Designing a nanobody against a hotdog fold thioesterase

The target is a hotdog fold thioesterase from Bacteroidota: MNALIAGTLMESLGIIFTEYREGYICATMPVDARTKQPAGLLHGGASAALAESLGSMGSLALIDREKQSIVGIEINASHVRKVSEGFVTGQAELIARSTKLHVWQIRIIDEKSRLVCLSRLSVMVIDKKH

The starting nanobody, numbered sequentially along its chain: DVQLVESGGGLVQPGGSLRLSCAASGDISGAFSVGWYRQAPGKQRELVATIFIGGYIKYADSVKGRFTISRDNAKNTVYLQMNSLRPEDTAVYYCNANYVYGAGLQEDYWGQGTLVTVSS

Predicted structure:
Amino acid sequence: MNALIAGTLMESLGIIFTEYREGYICATMPVDARTKQPAGLLHGGASAALAESLGSMGSLALIDREKQSIVGIEINASHVRKVSEGFVTGQAELIARSTKLHVWQIRIIDEKSRLVCLSRLSVMVIDKKH
Amino acid sequence: DVQLVESGGGLVQPGGSLRLSCAASGDISGAFSVGWYRQAPGKQRELVATIFIGGYIKYADSVKGRFTISRDNAKNTVYLQMNSLRPEDTAVYYCNANYVYGAGLQEDYWGQGTLVTVSS
């Protein structure tokens, strides 16, 4: 089982969930060789992957997994601060919820709580067949 | 690989109490959630109580105020204290641990279940 997670994007990036409550989910991601771009800074794509992971998992925890699943349909990310070491923390809040749609806002912050990336993720809720 | 074994079920009168235990063969402190589900004959399995990573606890509306979930990480054990039991609580109770490996990739481990019967 642990060998099956080897090579997954979340494991490759070192993403670790730290907190969940209804409408809120939080995770950390290291800023190191796994997540850096060639100039030695946190890669924007790694930030987007963290945001996607948070909103997707947040939505999975909200639905009845016996009857429903989810699909991410759109993500955007605005990268506003460089980070070269340490960790970032992603904090996702549910900002809209309907029967078929969840919209998450994700704030990714550095160790001094300064904003690194602001993201929104739209998630569609799909009914599983009878 | 994690194995979960429930115990503590039995026959109890309405208004009575039972304490269920779930012993895990491996470390469950890293699970995204651990909890209890139940299934009455002819019904779908339903959530009873879950402890999520970070300590948030969710209860089904039907058991709020009567049931308390807890865990002892040193003993690798999850508990369900069931008070003020009612006939509609009659079910097989299953322990669950849910692990998250990536977006969309997760794994559930289930115990074999323990029967709780609430009857006069």
């Amino acid at each position: 089982m642990n060998a099956l997670i080897a090579g997954t994007l979340m494991e490759s990036l070192g993403i670790i969930f730290t907190e969940y409550r209804e409408g809120y989910i939080c995770a950390t991601m290291p800023v190191d060789a796994r997540t850096k771009q060639p100039a030695g800074l946190l890669h924007g794509g790694a930030s987007a992957a963290l945001a996607e992971s948070l909103g997707s998992m947040g939505s999975l925890a909200l639905i009845d997994r016996e009857k429903q699943s989810i699909v991410g349909i759109e993500i955007n990310a605005s990268h506003v601060r460089k980070v070269s070491e340490g960790f970032v923390t992603g904090q996702a809040e549910l900002i809209a919820r309907s029967t078929k749609l969840h919209v998450w806002q994700i704030r990714i912050i550095d160790e001094k709580s300064r904003l690194v990336c602001l993201s929104r993720l739209s998630v569609m809720v799909i009914d599983k067949k009878h | 690989d994690v194995q979960l074994v429930e115990s503590g079920g039995g026959l109890v009168q309405p208004g009575g109490s039972l304490r269920l235990s779930c012993a895990a063969s491996g470390d469950i402190s890293g699970a995204f959630s651990v909890g209890w589900y139940r299934q009455a004959p002819g019904k779908q399995r339903e959530l009873v109580a879950t402890i999520f990573i970070g300590g948030y606890i969710k209860y089904a509306d039907s058991v709020k105020g009567r049931f308390t979930i807890s865990r002892d990480n040193a003993k690798n054990t999850v508990y369900l204290q069931m008070n003020s039991l009612r006939p509609e609580d009659t079910a097989v109770y299953y322990c669950n641990a849910n692990y998250v490996y990536g977006a969309g990739l997760q794994e559930d481990y289930w115990g074999q279940g323990t029967l709780v019967t609430v009857s006069s």

All structures and binding outcomes here are computed predictions, so experiments could show something different.

Round 1. Problem: Is G54H+D108W bad news for predicted binding? Solution: Yes, very bad news. In the starting baseline, the binder's Gly54 in CDR2 grazes the target's Thr18 and Glu19, while Asp108 in CDR3 forms a salt bridge with the target's Arg65. The variant cannot be placed reliably on the target. Tryptophan cannot supply the negative charge, and histidine may crowd the target's strand, so either edit could be responsible.

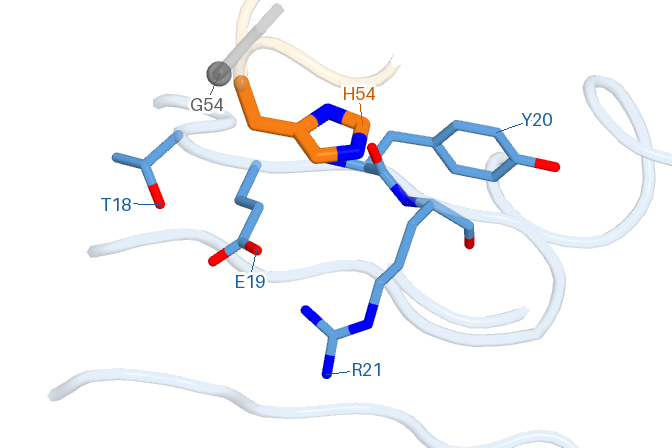
G54H laid onto the earlier pose near target Thr18, Glu19, Tyr20 and Arg21, with the old side chain gray, the new one orange and the target's residues blue. Each close-up shows one of several predicted models, with close polar atoms joined by dashes; the text goes by what most predictions agree on, which may be fewer bonds.

Round 2. Problem: Tighter or looser binding after F32Q+L105T? Solution: Far looser, by prediction. The binder's Phe32 in CDR1 nestles among the target's Phe17, Tyr20, Ile25 and Met57, whereas Leu105 in CDR3 has no lasting contact. No dependable pose emerges for the variant. Putting polar glutamine into that hydrophobic patch is the likelier cause, though the edits are not tested separately.

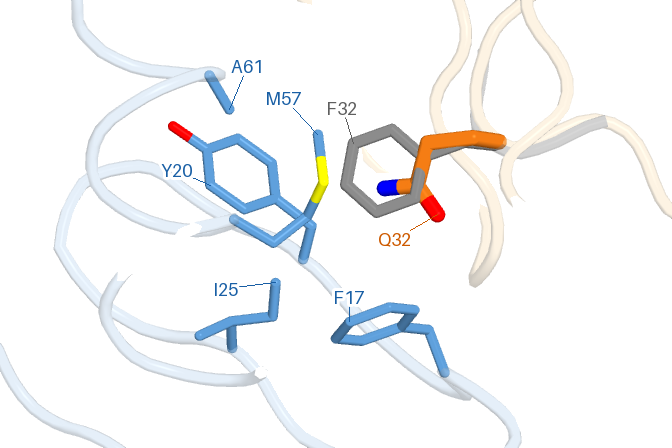
F32Q laid onto the earlier pose, with target Phe17, Tyr20, Ile25, Met57 and Ala61.

Round 3. Problem: If we make G30S, do we lose affinity? Solution: No, predicted affinity stays about the same. Neither glycine nor serine at this CDR1 position keeps in touch with the target, so a small added side chain probably has little to help or disturb. The starting design remains the baseline.

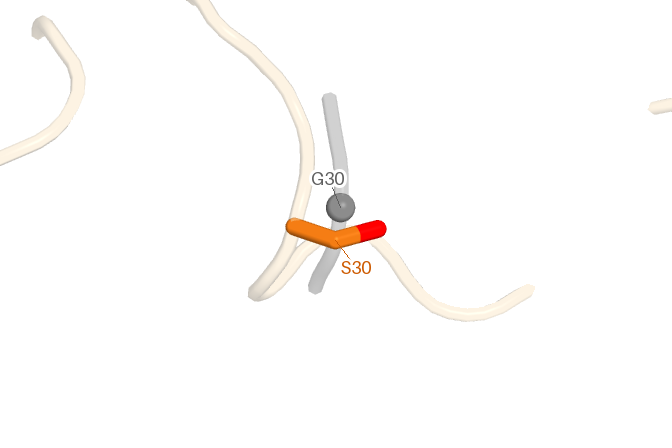
G30S, with no target residue near enough to draw.

Round 4. Problem: Does F32Q+N98D make this nanobody a weaker binder? Solution: Yes, it is predicted to be much weaker. The binder again gives up the Phe32 ring, and Asn98 in CDR3, which rests against the target's Arg65, becomes acidic. Aspartate beside arginine sounds attractive, but the variant has no trustworthy pose in which to check that pairing. The shared result with round 2 casts suspicion on F32Q without isolating it.

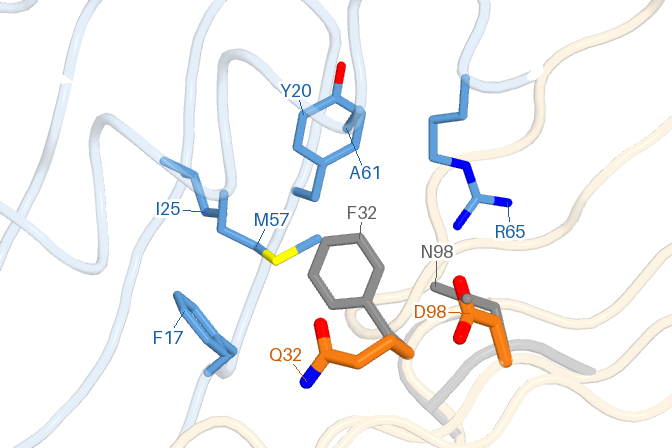
F32Q+N98D laid onto the earlier pose, with target Phe17, Tyr20, Ile25, Met57, Ala61 and Arg65.

Round 5. Problem: Does I53A+Y109A weaken binding? Solution: Yes, modelled binding falls sharply. The binder's Ile53 in CDR2 lies against the target's Phe17 and Glu19 and makes a backbone-to-backbone hydrogen bond with Tyr20. Tyr109 in CDR3 has no regular target partner. The variant's placement is uncertain. Alanine could in principle keep the backbone bond, so the isoleucine side chain may be what holds it in position, although losing Tyr109 could also matter.

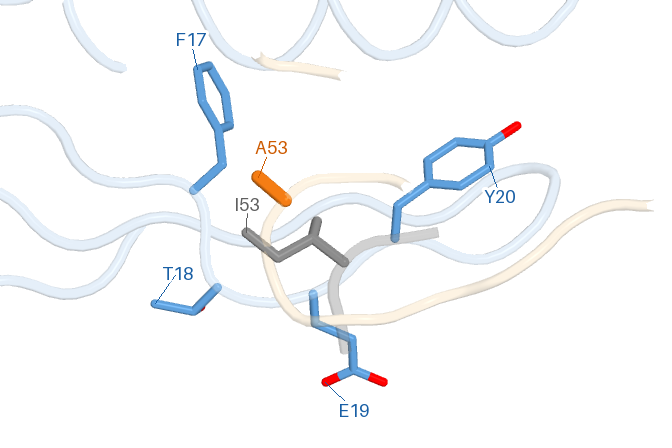
I53A beside target Phe17, Thr18, Glu19 and Tyr20.

Round 6. Problem: Judge the N98F+Q106W variant: does binding drop? Solution: No, predicted binding climbs. In CDR3, Asn98 leans on the target's Arg65 and Gln106 hydrogen-bonds to it. Their aromatic replacements both lie against Arg65 and reach a target helix, Phe98 at Met57 and Trp106 at Leu60. The pose shifts, giving the binder's Lys58 a salt bridge with target Glu22 and parting its Phe32 from Met57. Burying more hydrophobic surface plausibly outweighs the lost hydrogen bond. Both edits enter the baseline, sharing the credit.

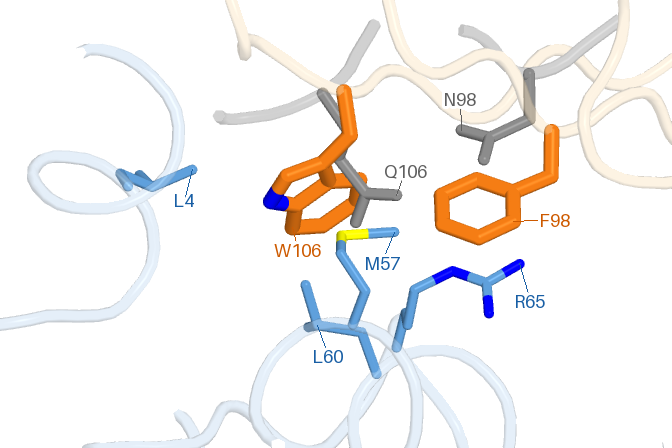
N98F+Q106W with target Leu4, Met57, Leu60 and Arg65.

Round 7. Problem: Is F52P bad news for binding? Solution: Yes, the predicted loss is severe. The binder's Phe52 in CDR2 sits against the target's Tyr20, and with proline there the complex has no convincing arrangement. Proline removes the contact between aromatic rings and restricts the backbone just before Ile53, either of which could unseat the loop.

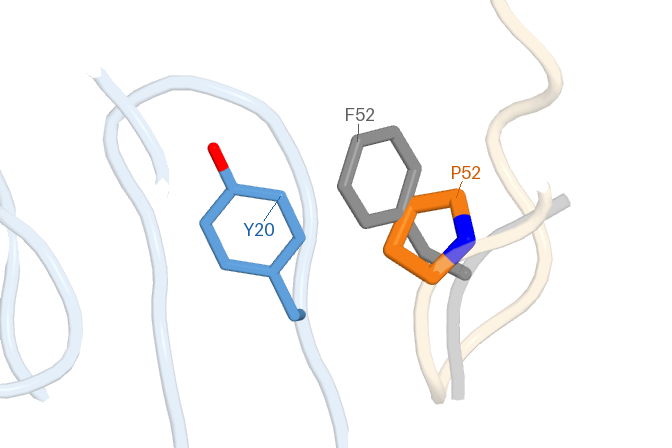
F52P next to target Tyr20.

Round 8. Problem: Tighter or looser after Y56F+K58S? Solution: Much looser in the prediction. In CDR2, Tyr56 touches the target's Arg21, and Phe56 keeps that contact while adding Tyr20. Ser58, however, loses the salt bridge from Lys58 to target Glu22, and the binder's Ile53 slips off target Thr18. The missing charge pair is the most natural explanation, but the tyrosine hydroxyl may contribute too.

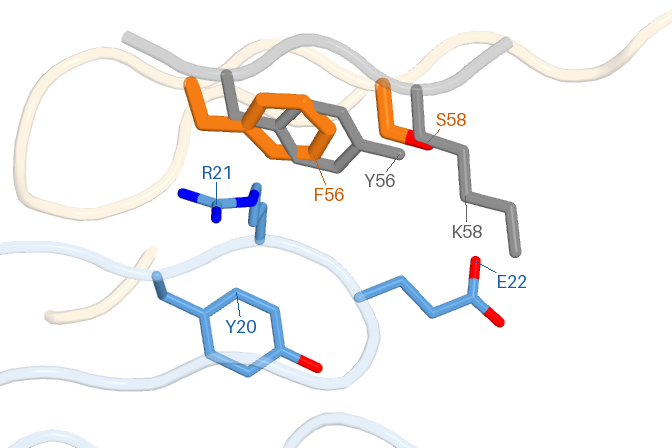
Y56F+K58S with target Tyr20, Arg21 and Glu22.

Round 9. Problem: If we make F32L, do we lose affinity? Solution: Yes, computed affinity falls steeply. In the baseline, the binder's Phe32 presses against the target's Phe17, Tyr20, Ile25 and Ala61. Leucine only skims Tyr20, Ile25, Met57 and Ala61. This lone edit suggests that being hydrophobic is not enough: the patch seems to need the reach and flat face of the ring.

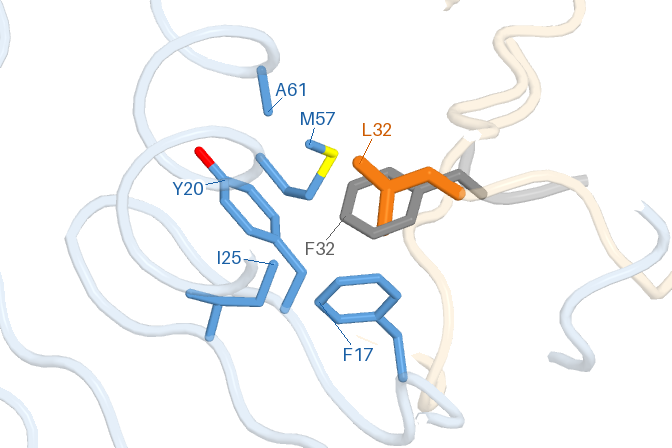
F32L among target Phe17, Tyr20, Ile25, Met57 and Ala61.

Round 10. Problem: Does G102D make for a weaker binder? Solution: Not weaker, just about equivalent by prediction. Gly102 in CDR3 has no persistent contact, while Asp102 meets the target's Thr8 and Met10 and hydrogen-bonds to the backbone of Leu9. The cost of stripping water from a charged group may cancel what those contacts offer. The edit is not carried forward.

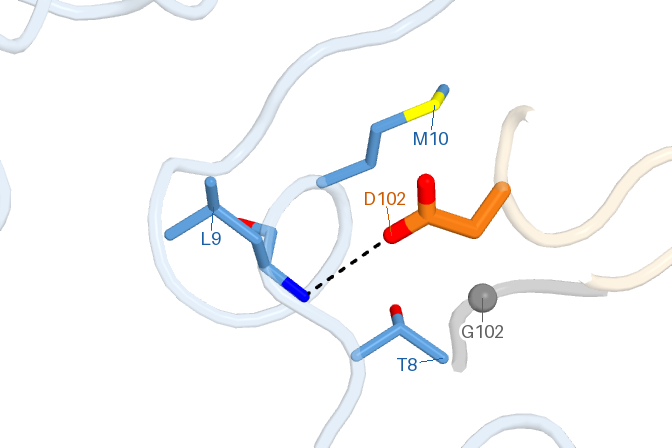
G102D with target Thr8, Leu9 and Met10, the old binder laid onto the new pose.

Round 11. Problem: Does Y99I+A103S weaken binding? Solution: No, it strengthens the modelled binding. Both edits are in CDR3. Position 99 has no stable target contact before or after, and position 103 goes from none to brushing the target's Thr8. The gains appear elsewhere: the binder's Phe32 regains target Met57, and its Leu105 settles against target Leu4. The pair may work indirectly by adjusting the loop's shape, and both edits join the baseline.

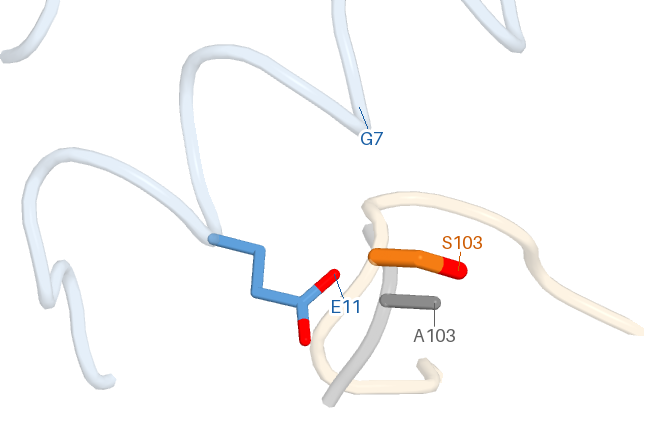
A103S near target Gly7 and Glu11.

Round 12. Problem: Judge F52L+Y56Q: does binding drop? Solution: Yes, it is predicted to drop a long way. The binder's Phe52 and Tyr56 both contact the target's Tyr20, with Tyr56 also covering Arg21. Without these CDR2 rings, the variant finds no reliable position. Leucine and glutamine probably cannot offer the same broad surface, though their separate effects are unknown.

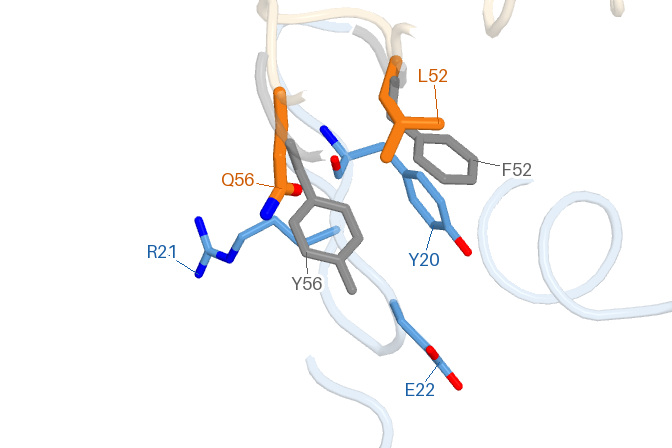
F52L+Y56Q with target Tyr20, Arg21 and Glu22.

Round 13. Problem: Is Y56Q+W106L bad news for the binder? Solution: Yes, predicted binding is worse. The binder's Gln56 keeps the target's Arg21 but lets go of Tyr20. Its Leu106 touches target Met57 in place of the tryptophan's Leu60 and Arg65, and neighboring Leu105 loses target Leu4. Reduced packing at either site could explain the decline. It is milder than in round 12, which also includes Y56Q, hinting that F52L adds to the damage there.

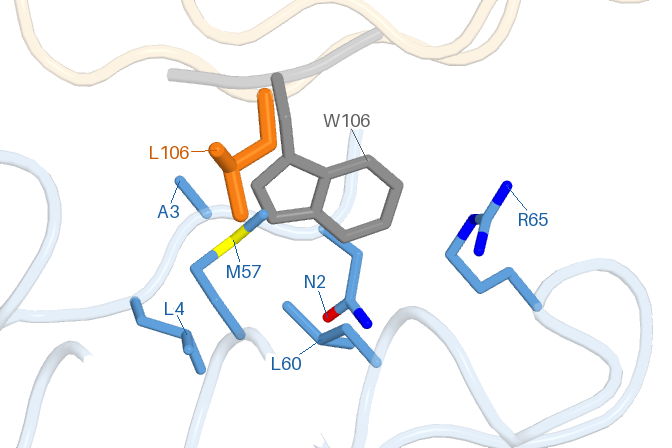
W106L with target Asn2, Ala3, Leu4, Met57, Leu60 and Arg65.

Round 14. Problem: Tighter or looser binding after Y101A? Solution: Tighter, as modelled. Neither tyrosine nor alanine at this CDR3 position holds a consistent target contact at this stage. Yet the binder's Trp106 moves from target Leu60 to Phe17 and Met57, its Val100 leaves Met57, and framework Trp110 gains target Glu66. Removing a bulky side chain may let the loop settle more favorably. Y101A becomes part of the baseline.

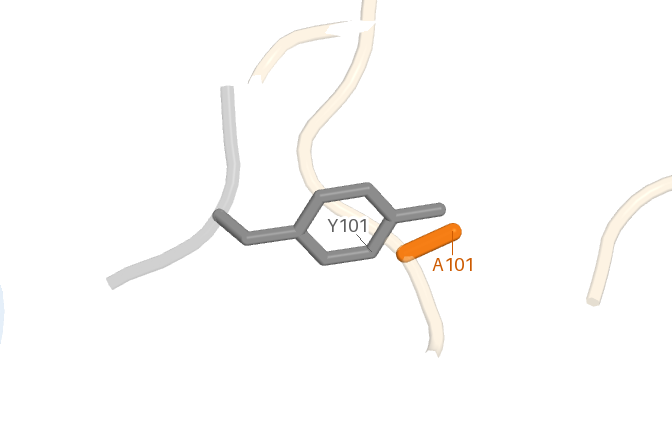
Y101A, with the old binder laid onto the new pose and no target residue near enough to draw.

Round 15. Problem: If we make F32R+G104I, do we lose affinity? Solution: Yes, expected affinity falls heavily. The binder's Phe32 is surrounded by the target's Phe17, Tyr20, Ile25, Met57 and Ala61, while Gly104 in CDR3 just reaches Leu4, Gly7 and Thr8. The variant has no well-defined pose. Arginine would bring a charge into a hydrophobic patch, and isoleucine could crowd the target's helix or strain the loop.

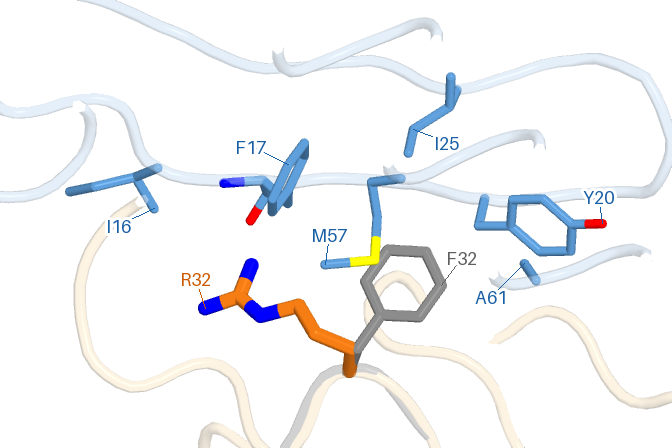
F32R laid onto the earlier pose, with target Ile16, Phe17, Tyr20, Ile25, Met57 and Ala61.

Round 16. Problem: Does G54Y weaken binding? Solution: Yes, greatly, according to the prediction. Where the binder's Gly54 makes only glancing contact with target Thr18 and Glu19, tyrosine rests on Thr18 and hydrogen-bonds to the backbone of Phe17. But the pose shifts. Although the binder's Tyr56 gains target Glu22, its Phe32 and Ile53 both lose Phe17, and Ile53 also loses Thr18. The new contacts seem to come at the expense of more valuable packing.

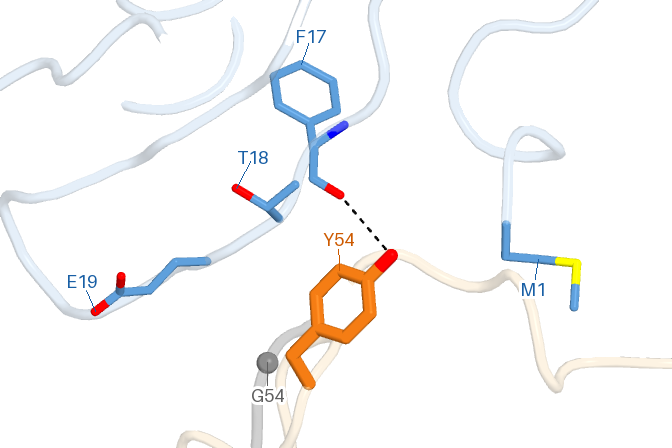
G54Y with target Met1, Phe17, Thr18 and Glu19.

Round 17. Problem: Judge the F52Y+W106E variant: does binding drop? Solution: Yes, computed binding drops. The binder's Tyr52 keeps the phenylalanine's contact with target Tyr20. Its Glu106 touches target Leu60 instead of the tryptophan's Phe17 and Met57, while its Val100 returns to Met57. Trading a large ring for a charge beside hydrophobic residues is the likelier cause, though F52Y is not tested alone.

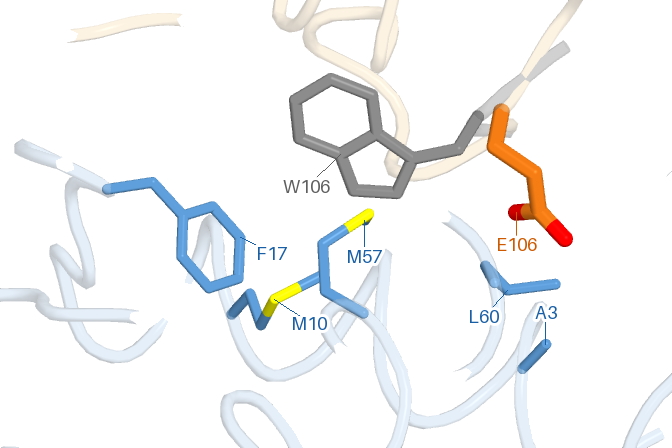
W106E with target Ala3, Met10, Phe17, Met57 and Leu60.

The best design is the baseline from round 14, carrying N98F+Y99I+Y101A+A103S+Q106W. It is predicted to bind far better than the starting nanobody, with a confidently modelled interface.

Its sequence is: DVQLVESGGGLVQPGGSLRLSCAASGDISGAFSVGWYRQAPGKQRELVATIFIGGYIKYADSVKGRFTISRDNAKNTVYLQMNSLRPEDTAVYYCNAFIVAGSGLWEDYWGQGTLVTVSS

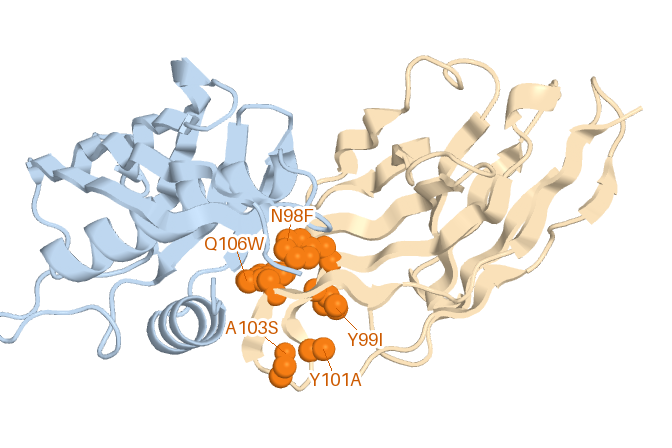
The whole final complex, with the target pale blue, the binder pale orange and the side chains that differ from the start as orange spheres.

What does this target want from a binder? The predictions favor phenylalanine at binder position 32, filling the patch formed by the target's Phe17, Tyr20, Ile25, Met57 and Ala61. Along the target's strand from Phe17 to Arg21, they favor aromatic rings at binder positions 52 and 56, isoleucine at 53 with its backbone hydrogen bond, and glycine at 54. In CDR3, they favor Phe98 and Trp106 together around the target's Met57, with a small residue at 101 and the pairing of Ile99 and Ser103 apparently helping indirectly.

Complementary charges complete the modelled interface: the binder's Lys58, Asp108 and Arg45 pair with the target's Glu22, Arg65 and Glu66, respectively. Framework Gln44 also hydrogen-bonds to the target's Lys67, though neither it nor Arg45 is tested by an edit.

The predictions argue against a smaller, polar or charged residue at binder position 32, proline at 52 and bulk at 54. On the less certain evidence of paired edits, they also discourage removing the rings at 56 and 106 or the charges at 58 and 108. An added contact seems worth little if it pulls the binder away from the target's hydrophobic patch.